The binder covered a largely helical face of DhaM, the phosphoryl donor subunit of dihydroxyacetone kinase from Macrococcus armenti. Nonpolar side chains filled the middle of this surface, with polar and charged ones around it.

Target sequence: MEILIVSHSEDVAKGTKVLLEQMAKDVVVKTTGGINGEIGTSIDDIIEMFDSVEGEAICFYDIGSSKMNIEMALEMNDYSNIHIAHYPVLEGAFLASVESILGKNTDEIFESLAQNFKEKIK

Starting binder: SPSLAEAIKKVVSEFAPELRELIEKAKEAHEAGDEEGEREQTGKLLEALSELAARIRKIFEEAENQ

Co-folded model of the target and the binder:
């Protein structure tokens, strides 16, 4: 199971990955964020990341514009294996990484996310 | 940015022993089928993570102001 992070900030995306890699070395973490060193997200980069996923994935995002670009990418291709998490990116991705190490599936991980965090307002 | 990654690695290393111990306790409870114990250890893990997350967000803010 893979953890995906989409952020309008390259620093937020890569910094979150640093945390996860230090604490959960066996979990695959992929990130995308920033456009040519500036704030933003690229739908093409999101699609490239989604196409690279092997098996199931949980995708976290930071803000609404990142979420909108994820939604557009999902409309362009069928990514039934990619599950979008509407929870805080740092804490949510950390918990998902830990529970993946415990051997939990995506349904169990989403149940735990819902128990521990408030869902983001759409 | 290499300096951002280094700053995050340093602060994570400060919390890593406590976080790893809590992760191991949650794993032990999960393997034992102890749902209440797992929930308790997961709660402690997220509480410890809250302080670390605040430190990391401050690093993000400082980098943004550069």

The binder's first helix ran along target residues Asp11 to Met23 and on to Leu102, while its second crossed Leu90, Glu91, Phe94 and Leu95. All structures and binding outcomes here were predicted from models of the complex, not measured.

## Position 26

Changing alanine 26 to valine, in the first helix, gave a predicted gain in binding. Alanine had made no steady contact, and valine only grazed target Leu102. Elsewhere, binder Glu64 gained a hydrogen bond to target His8, while binder Leu45 lost target Val98. These shifts did not clearly explain the gain. The mutant became the best design so far.

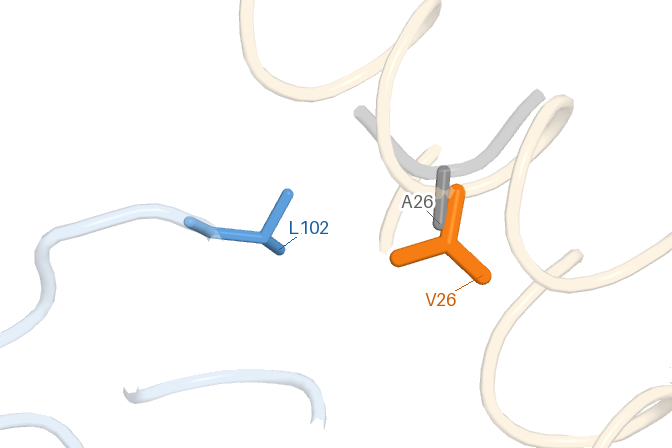
Alanine 26 to valine beside target Leu102, with the old side chain gray, the new one orange and target residues blue. Dashes in these pictures mark polar contacts in a single prediction; the text counts only contacts that most of the models share.

## Positions 4, 8 and 19

Leucine 4 to phenylalanine, isoleucine 8 to valine and leucine 19 to phenylalanine were together predicted to diminish binding. All three kept their target partners, with Val8 adding Gly15 and Phe19 adding Phe94. However, binder Lys9, Ser13 and Arg20 lost their hydrogen bonds to target Gln22, which may have outweighed the extra packing.

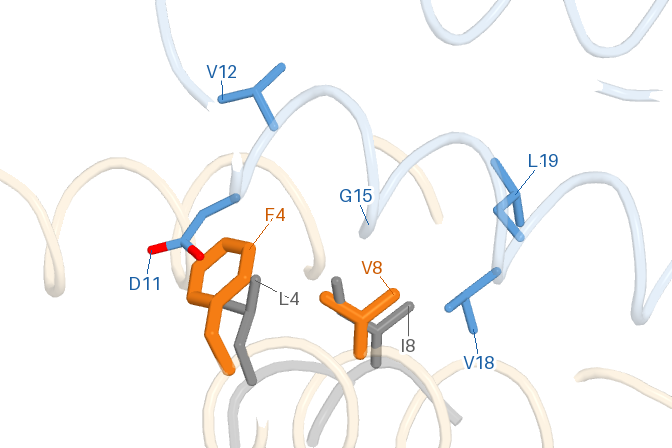
Isoleucine 8 to valine and leucine 4 to phenylalanine, with target Asp11, Val12, Gly15, Val18 and Leu19.

## Positions 19, 39 and 45

Combining leucine 19 to tryptophan, arginine 39 to histidine and leucine 45 to lysine brought a large predicted loss. The mutant could not be placed reliably on the target, so its contacts were unknown. The leucines had rested on target Met23 and Phe94, and the arginine had brushed Gln115. Extra bulk or a buried charge could plausibly have disrupted the nonpolar center.

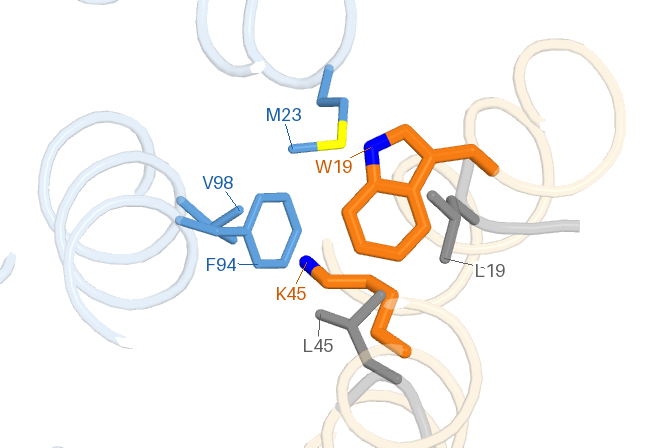
Leucine 19 to tryptophan and leucine 45 to lysine, with target Met23, Phe94 and Val98.

## Positions 5, 21 and 49

With alanine 5 to methionine, glutamate 21 to proline and leucine 49 to phenylalanine, the mutant was expected to be a stronger binder. Ala5 had only skimmed target Val18, whereas Met5 lay along Asp11, Lys14 and Gly15. In the second helix, Phe49 kept target Glu91 and Phe94 and also reached Leu19 and Leu90. Position 21 had no steady contact before or after.

Binder Leu45, Leu46 and Leu52 gained nonpolar contacts, while Ile56 and Phe60 lost some. Fuller packing probably helped, though no mutation was tested alone. All three were carried forward in the best design so far.

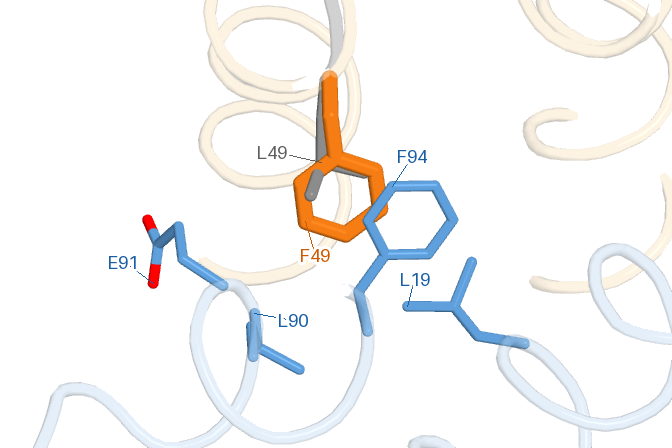
Leucine 49 to phenylalanine among target Leu19, Leu90, Glu91 and Phe94.

## Position 64

Glutamate 64 to histidine left predicted binding about the same and was not kept. The glutamate, near the binder's C-terminus, had hydrogen-bonded to target His8, while histidine found no steady partner. That peripheral bond apparently contributed little.

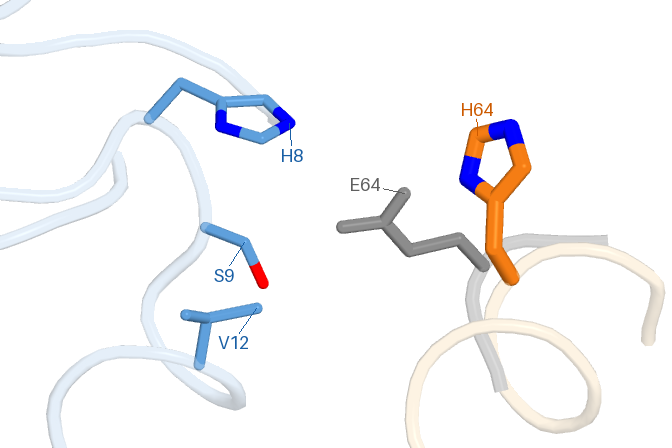
Glutamate 64 to histidine near target His8, Ser9 and Val12.

## Position 64 again

Glutamate 64 to methionine also produced no clear predicted change. Methionine traded the hydrogen bond for packing against target His8 and Val12, suggesting that this edge tolerated either chemistry. Glutamate stayed.

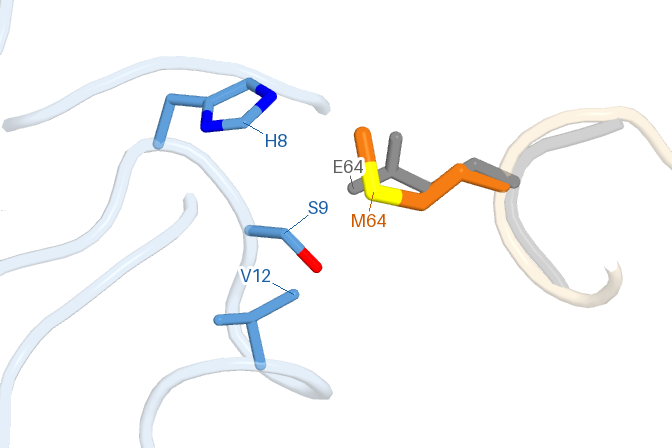
Glutamate 64 to methionine near target His8, Ser9 and Val12.

## Position 20

The arginine 20 to leucine mutant was expected to bind about as well as the best design so far, and was set aside. Arginine's hydrogen bond to the backbone of target Gln22 gave way to leucine packing on Met23, and binder Lys9 settled against Gln22. The bond appeared dispensable.

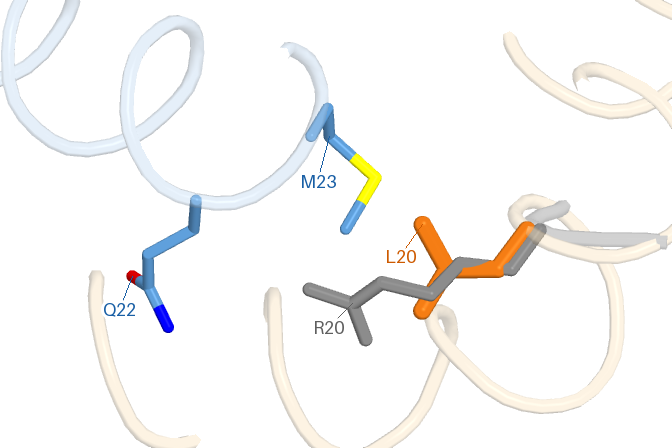
Arginine 20 to leucine beside target Gln22 and Met23.

## Positions 4, 12 and 20

Leucine 4 to histidine, valine 12 to lysine and arginine 20 to threonine yielded a predicted loss. His4 hardly reached target Asp11, and Thr20 had no steady contact. Lys12 kept valine's packing on target Leu19, Gln22 and Met23 and hydrogen-bonded to Gln22, but binder Lys9 and Ser13 lost their own bonds to it, and Ile8 left target Val18. A longer side chain at position 12 may have unsettled the helix.

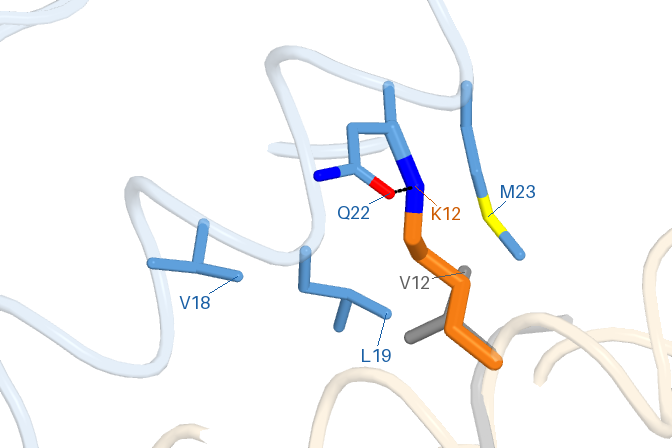
Valine 12 to lysine with target Val18, Leu19, Gln22 and Met23.

## Position 20 again

Predicted binding held level with arginine 20 to serine, which was not adopted. Serine lost the bond to target Gln22 and only brushed Met23, so even without replacement packing the arginine seemed unnecessary.

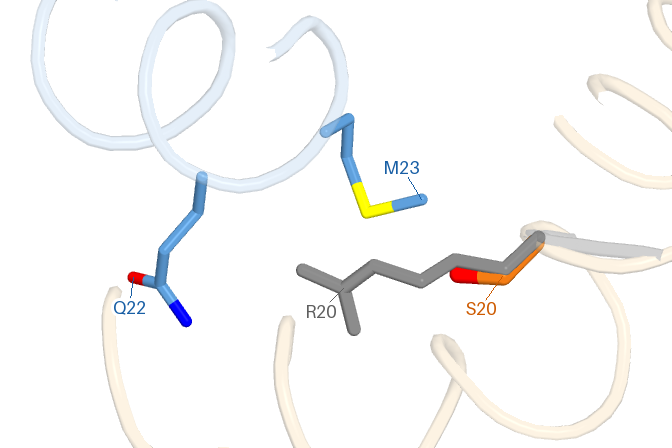
Arginine 20 to serine beside target Gln22 and Met23.

## Positions 5, 12 and 60

The mutant carrying methionine 5 to leucine, valine 12 to leucine and phenylalanine 60 to leucine was expected to be a weaker binder. Leu5 retained only target Lys14, and Leu60 kept target Val12 but lost Gly15. Leu12 added target Val18, yet binder Ile8 lost it, and the bonds from Lys9 and Ser13 to target Gln22 disappeared. Thinner packing or crowding at position 12 could have been responsible.

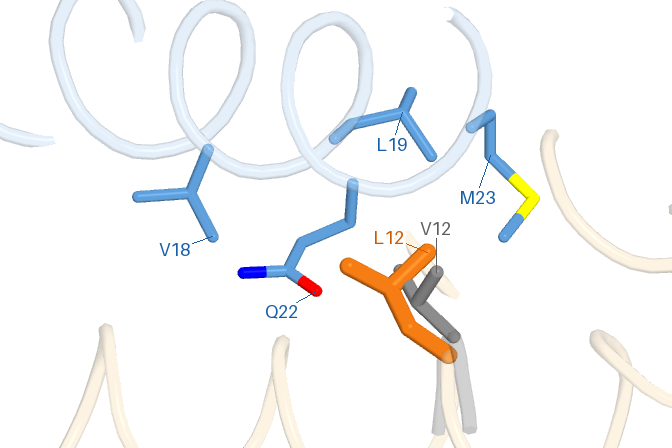
Valine 12 to leucine with target Val18, Leu19, Gln22 and Met23.

## Position 4

Leucine 4 to methionine made little predicted difference and was dropped. Both nonpolar side chains rested on target Asp11. Binder Ile56 and Phe60 regained target Leu19 and Leu90, respectively, without evident benefit.

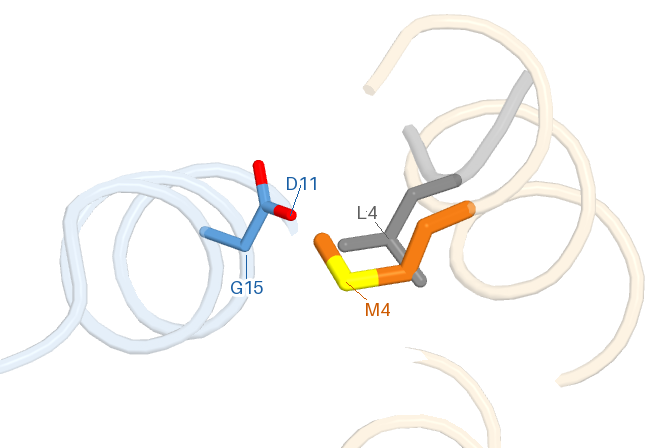
Leucine 4 to methionine near target Asp11 and Gly15.

## Position 16

Alanine 16 to leucine was predicted neither to boost nor to diminish binding, so alanine remained. Either residue packed on target Met23. Binder Lys9 gained packing on target Gln22, while Ser13 lost its bond there and Ile23 left target Val98, perhaps an even trade.

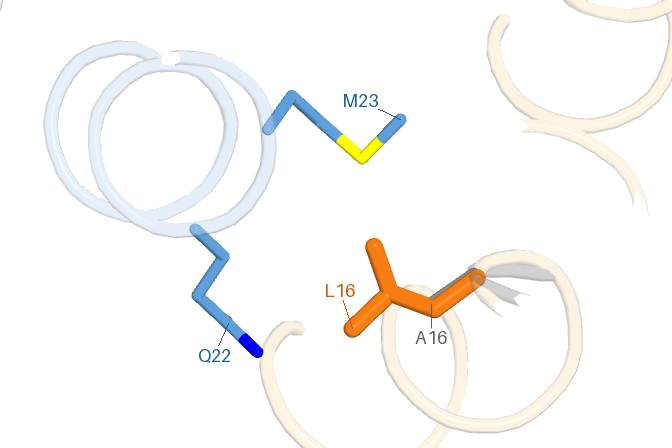
Alanine 16 to leucine beside target Gln22 and Met23.

## Position 39

For arginine 39 to proline, predicted binding was essentially unchanged, and the mutation was not retained. Arginine had only grazed target Gln115 and proline made no steady contact, so there was probably little to lose at this fringe.

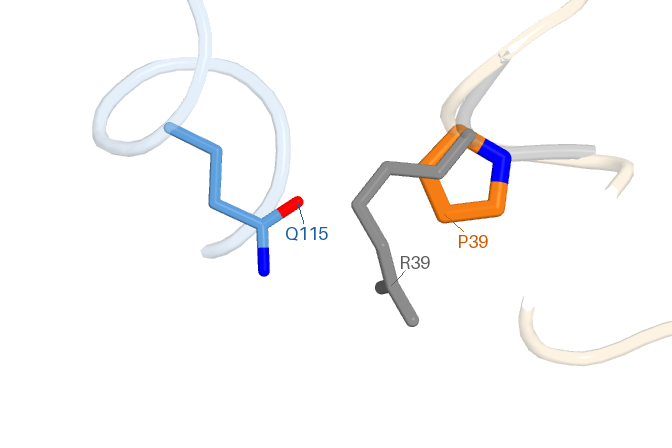
Arginine 39 to proline near target Gln115.

## Positions 16, 53 and 56

A predicted loss followed alanine 16 to serine, alanine 53 to proline and isoleucine 56 to leucine. Ser16 scarcely touched target Met23, and Leu56 gave up target Leu90 for a faint contact with Leu19. Pro53 kept target Leu90 and Glu91, but proline lacks the amide hydrogen that a helix needs and may have strained the backbone. Binder Glu64 also lost its bond to target His8.

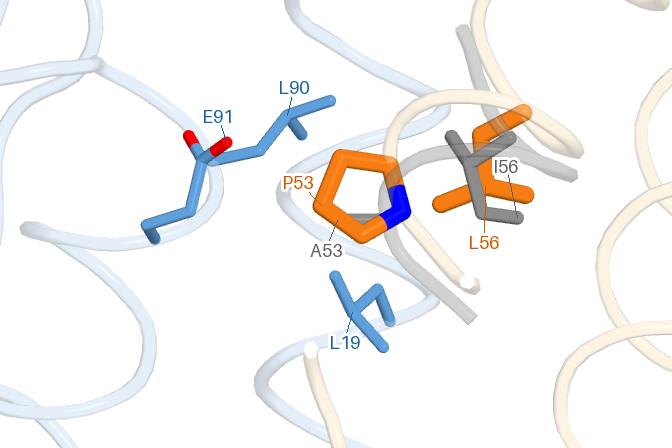
Alanine 53 to proline and isoleucine 56 to leucine, with target Leu19, Leu90 and Glu91.

## Positions 4, 46 and 64

Together, leucine 4 to glutamine, leucine 46 to isoleucine and glutamate 64 to aspartate were predicted to diminish binding. Gln4 still touched target Asp11, but Asp64 no longer held His8. Ile46, branched closer to the backbone, kept target Leu95, Asn116 and Phe117 but lost Phe94. Binder Lys9 and Ser13 again lost their bonds to target Gln22, possibly reflecting a shift of the whole binder.

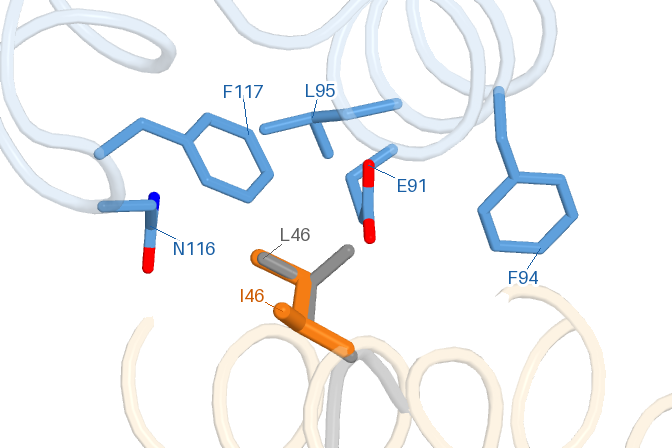
Leucine 46 to isoleucine with target Glu91, Phe94, Leu95, Asn116 and Phe117.

## Position 26 again

Valine 26 to methionine brought neither a predicted gain nor a loss, and valine stayed. Methionine packed on target Val98, Glu99 and Leu102, well beyond valine's reach. Binder Leu46 and Leu52 meanwhile lost target Phe94 and Leu19, respectively, which may have canceled any benefit.

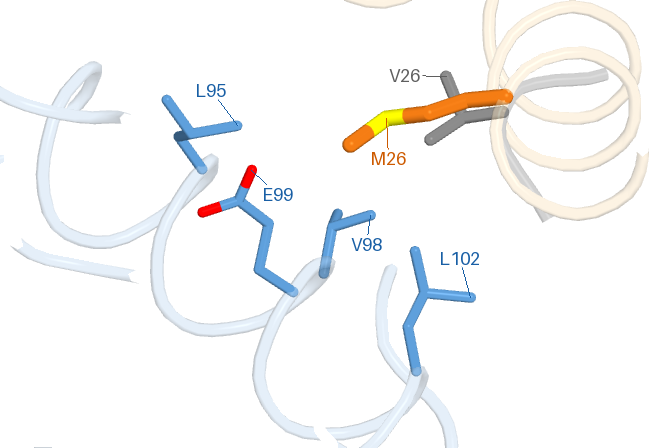
Valine 26 to methionine with target Leu95, Val98, Glu99 and Leu102.

## Position 57

The arginine 57 to tyrosine mutant was expected to bind comparably and was not taken forward. Arginine had packed on target Leu90 and formed a salt bridge with Glu91. Tyrosine packed on both and hydrogen-bonded to Glu91 and the Leu90 backbone, so a positive charge appeared optional.

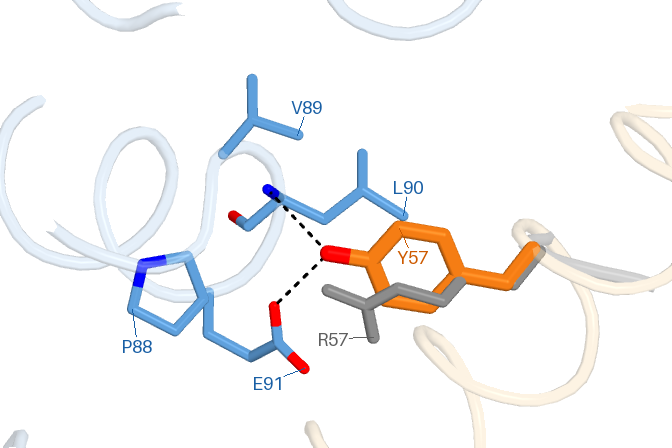
Arginine 57 to tyrosine with target Pro88, Val89, Leu90 and Glu91.

## Positions 27, 46 and 60

With lysine 27 to arginine, leucine 46 to lysine and phenylalanine 60 to histidine, the mutant was expected to be a far weaker binder. Arg27 preserved the contact with target Leu102. Lys46 hydrogen-bonded to the backbone of target Asn116 but abandoned Phe94 and Leu95, and His60 lost Gly15. Binder Ile8 and Leu52 also lost their hold on target Val18 and Leu19, respectively. Polar groups at nonpolar sites were the likely cost, though none was tested alone.

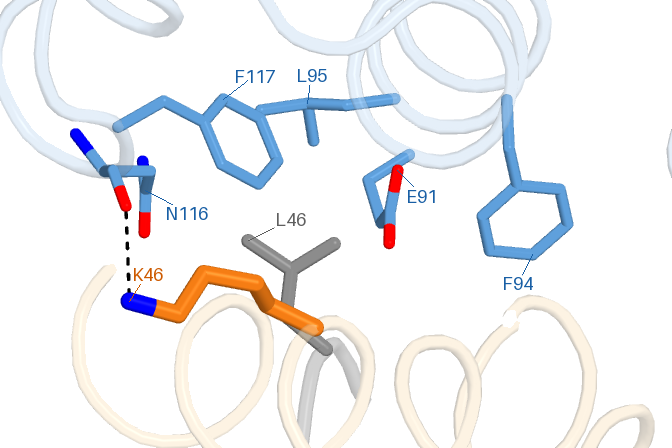
Leucine 46 to lysine with target Glu91, Phe94, Leu95, Asn116 and Phe117.

## The best design

The best design overall carried alanine 5 to methionine, glutamate 21 to proline, alanine 26 to valine and leucine 49 to phenylalanine. It was expected to be a much stronger binder than the starting design, and its interface was modeled with confidence.

Final binder: SPSLMEAIKKVVSEFAPELRPLIEKVKEAHEAGDEEGEREQTGKLLEAFSELAARIRKIFEEAENQ

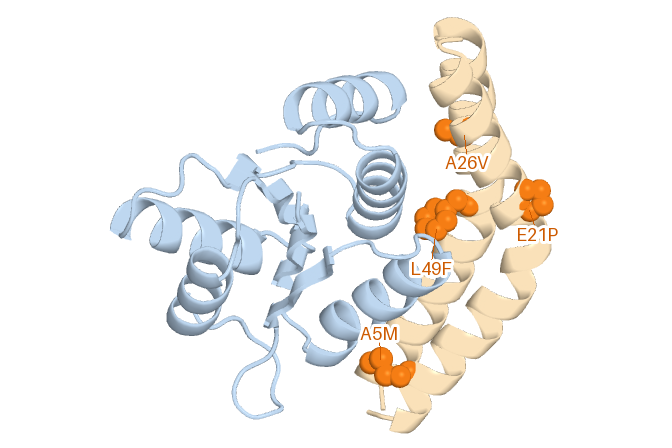
The final complex, with the target pale blue, the binder pale orange and side chains that differ from the start as orange spheres.

## What this target wants

The predictions favored nonpolar side chains over target Leu19, Met23, Leu90, Phe94, Leu95 and Val98. In the best design, binder Phe49 spanned this center, supported by Val12, Leu19, Leu45, Leu46, Leu52 and Ile56, while Met5, Ile8 and Phe60 covered the area around target Gly15. Val26 was favored over alanine, and methionine did about as well there.

Among polar contacts, the hydrogen bonds from binder Lys9 and Ser13 to target Gln22 seemed most worth keeping. Every mutant seen to lose both was predicted to bind more weakly, although losing the Ser13 bond alone was tolerated. Binder positions 20, 39, 57 and 64 accepted quite different side chains.

The predictions disfavored combinations that put lysine at binder position 45 or 46, enlarged position 12 or 19, replaced Phe60 with a smaller residue, or placed proline at position 53. Each came with other mutations, so these cautions remained inferences.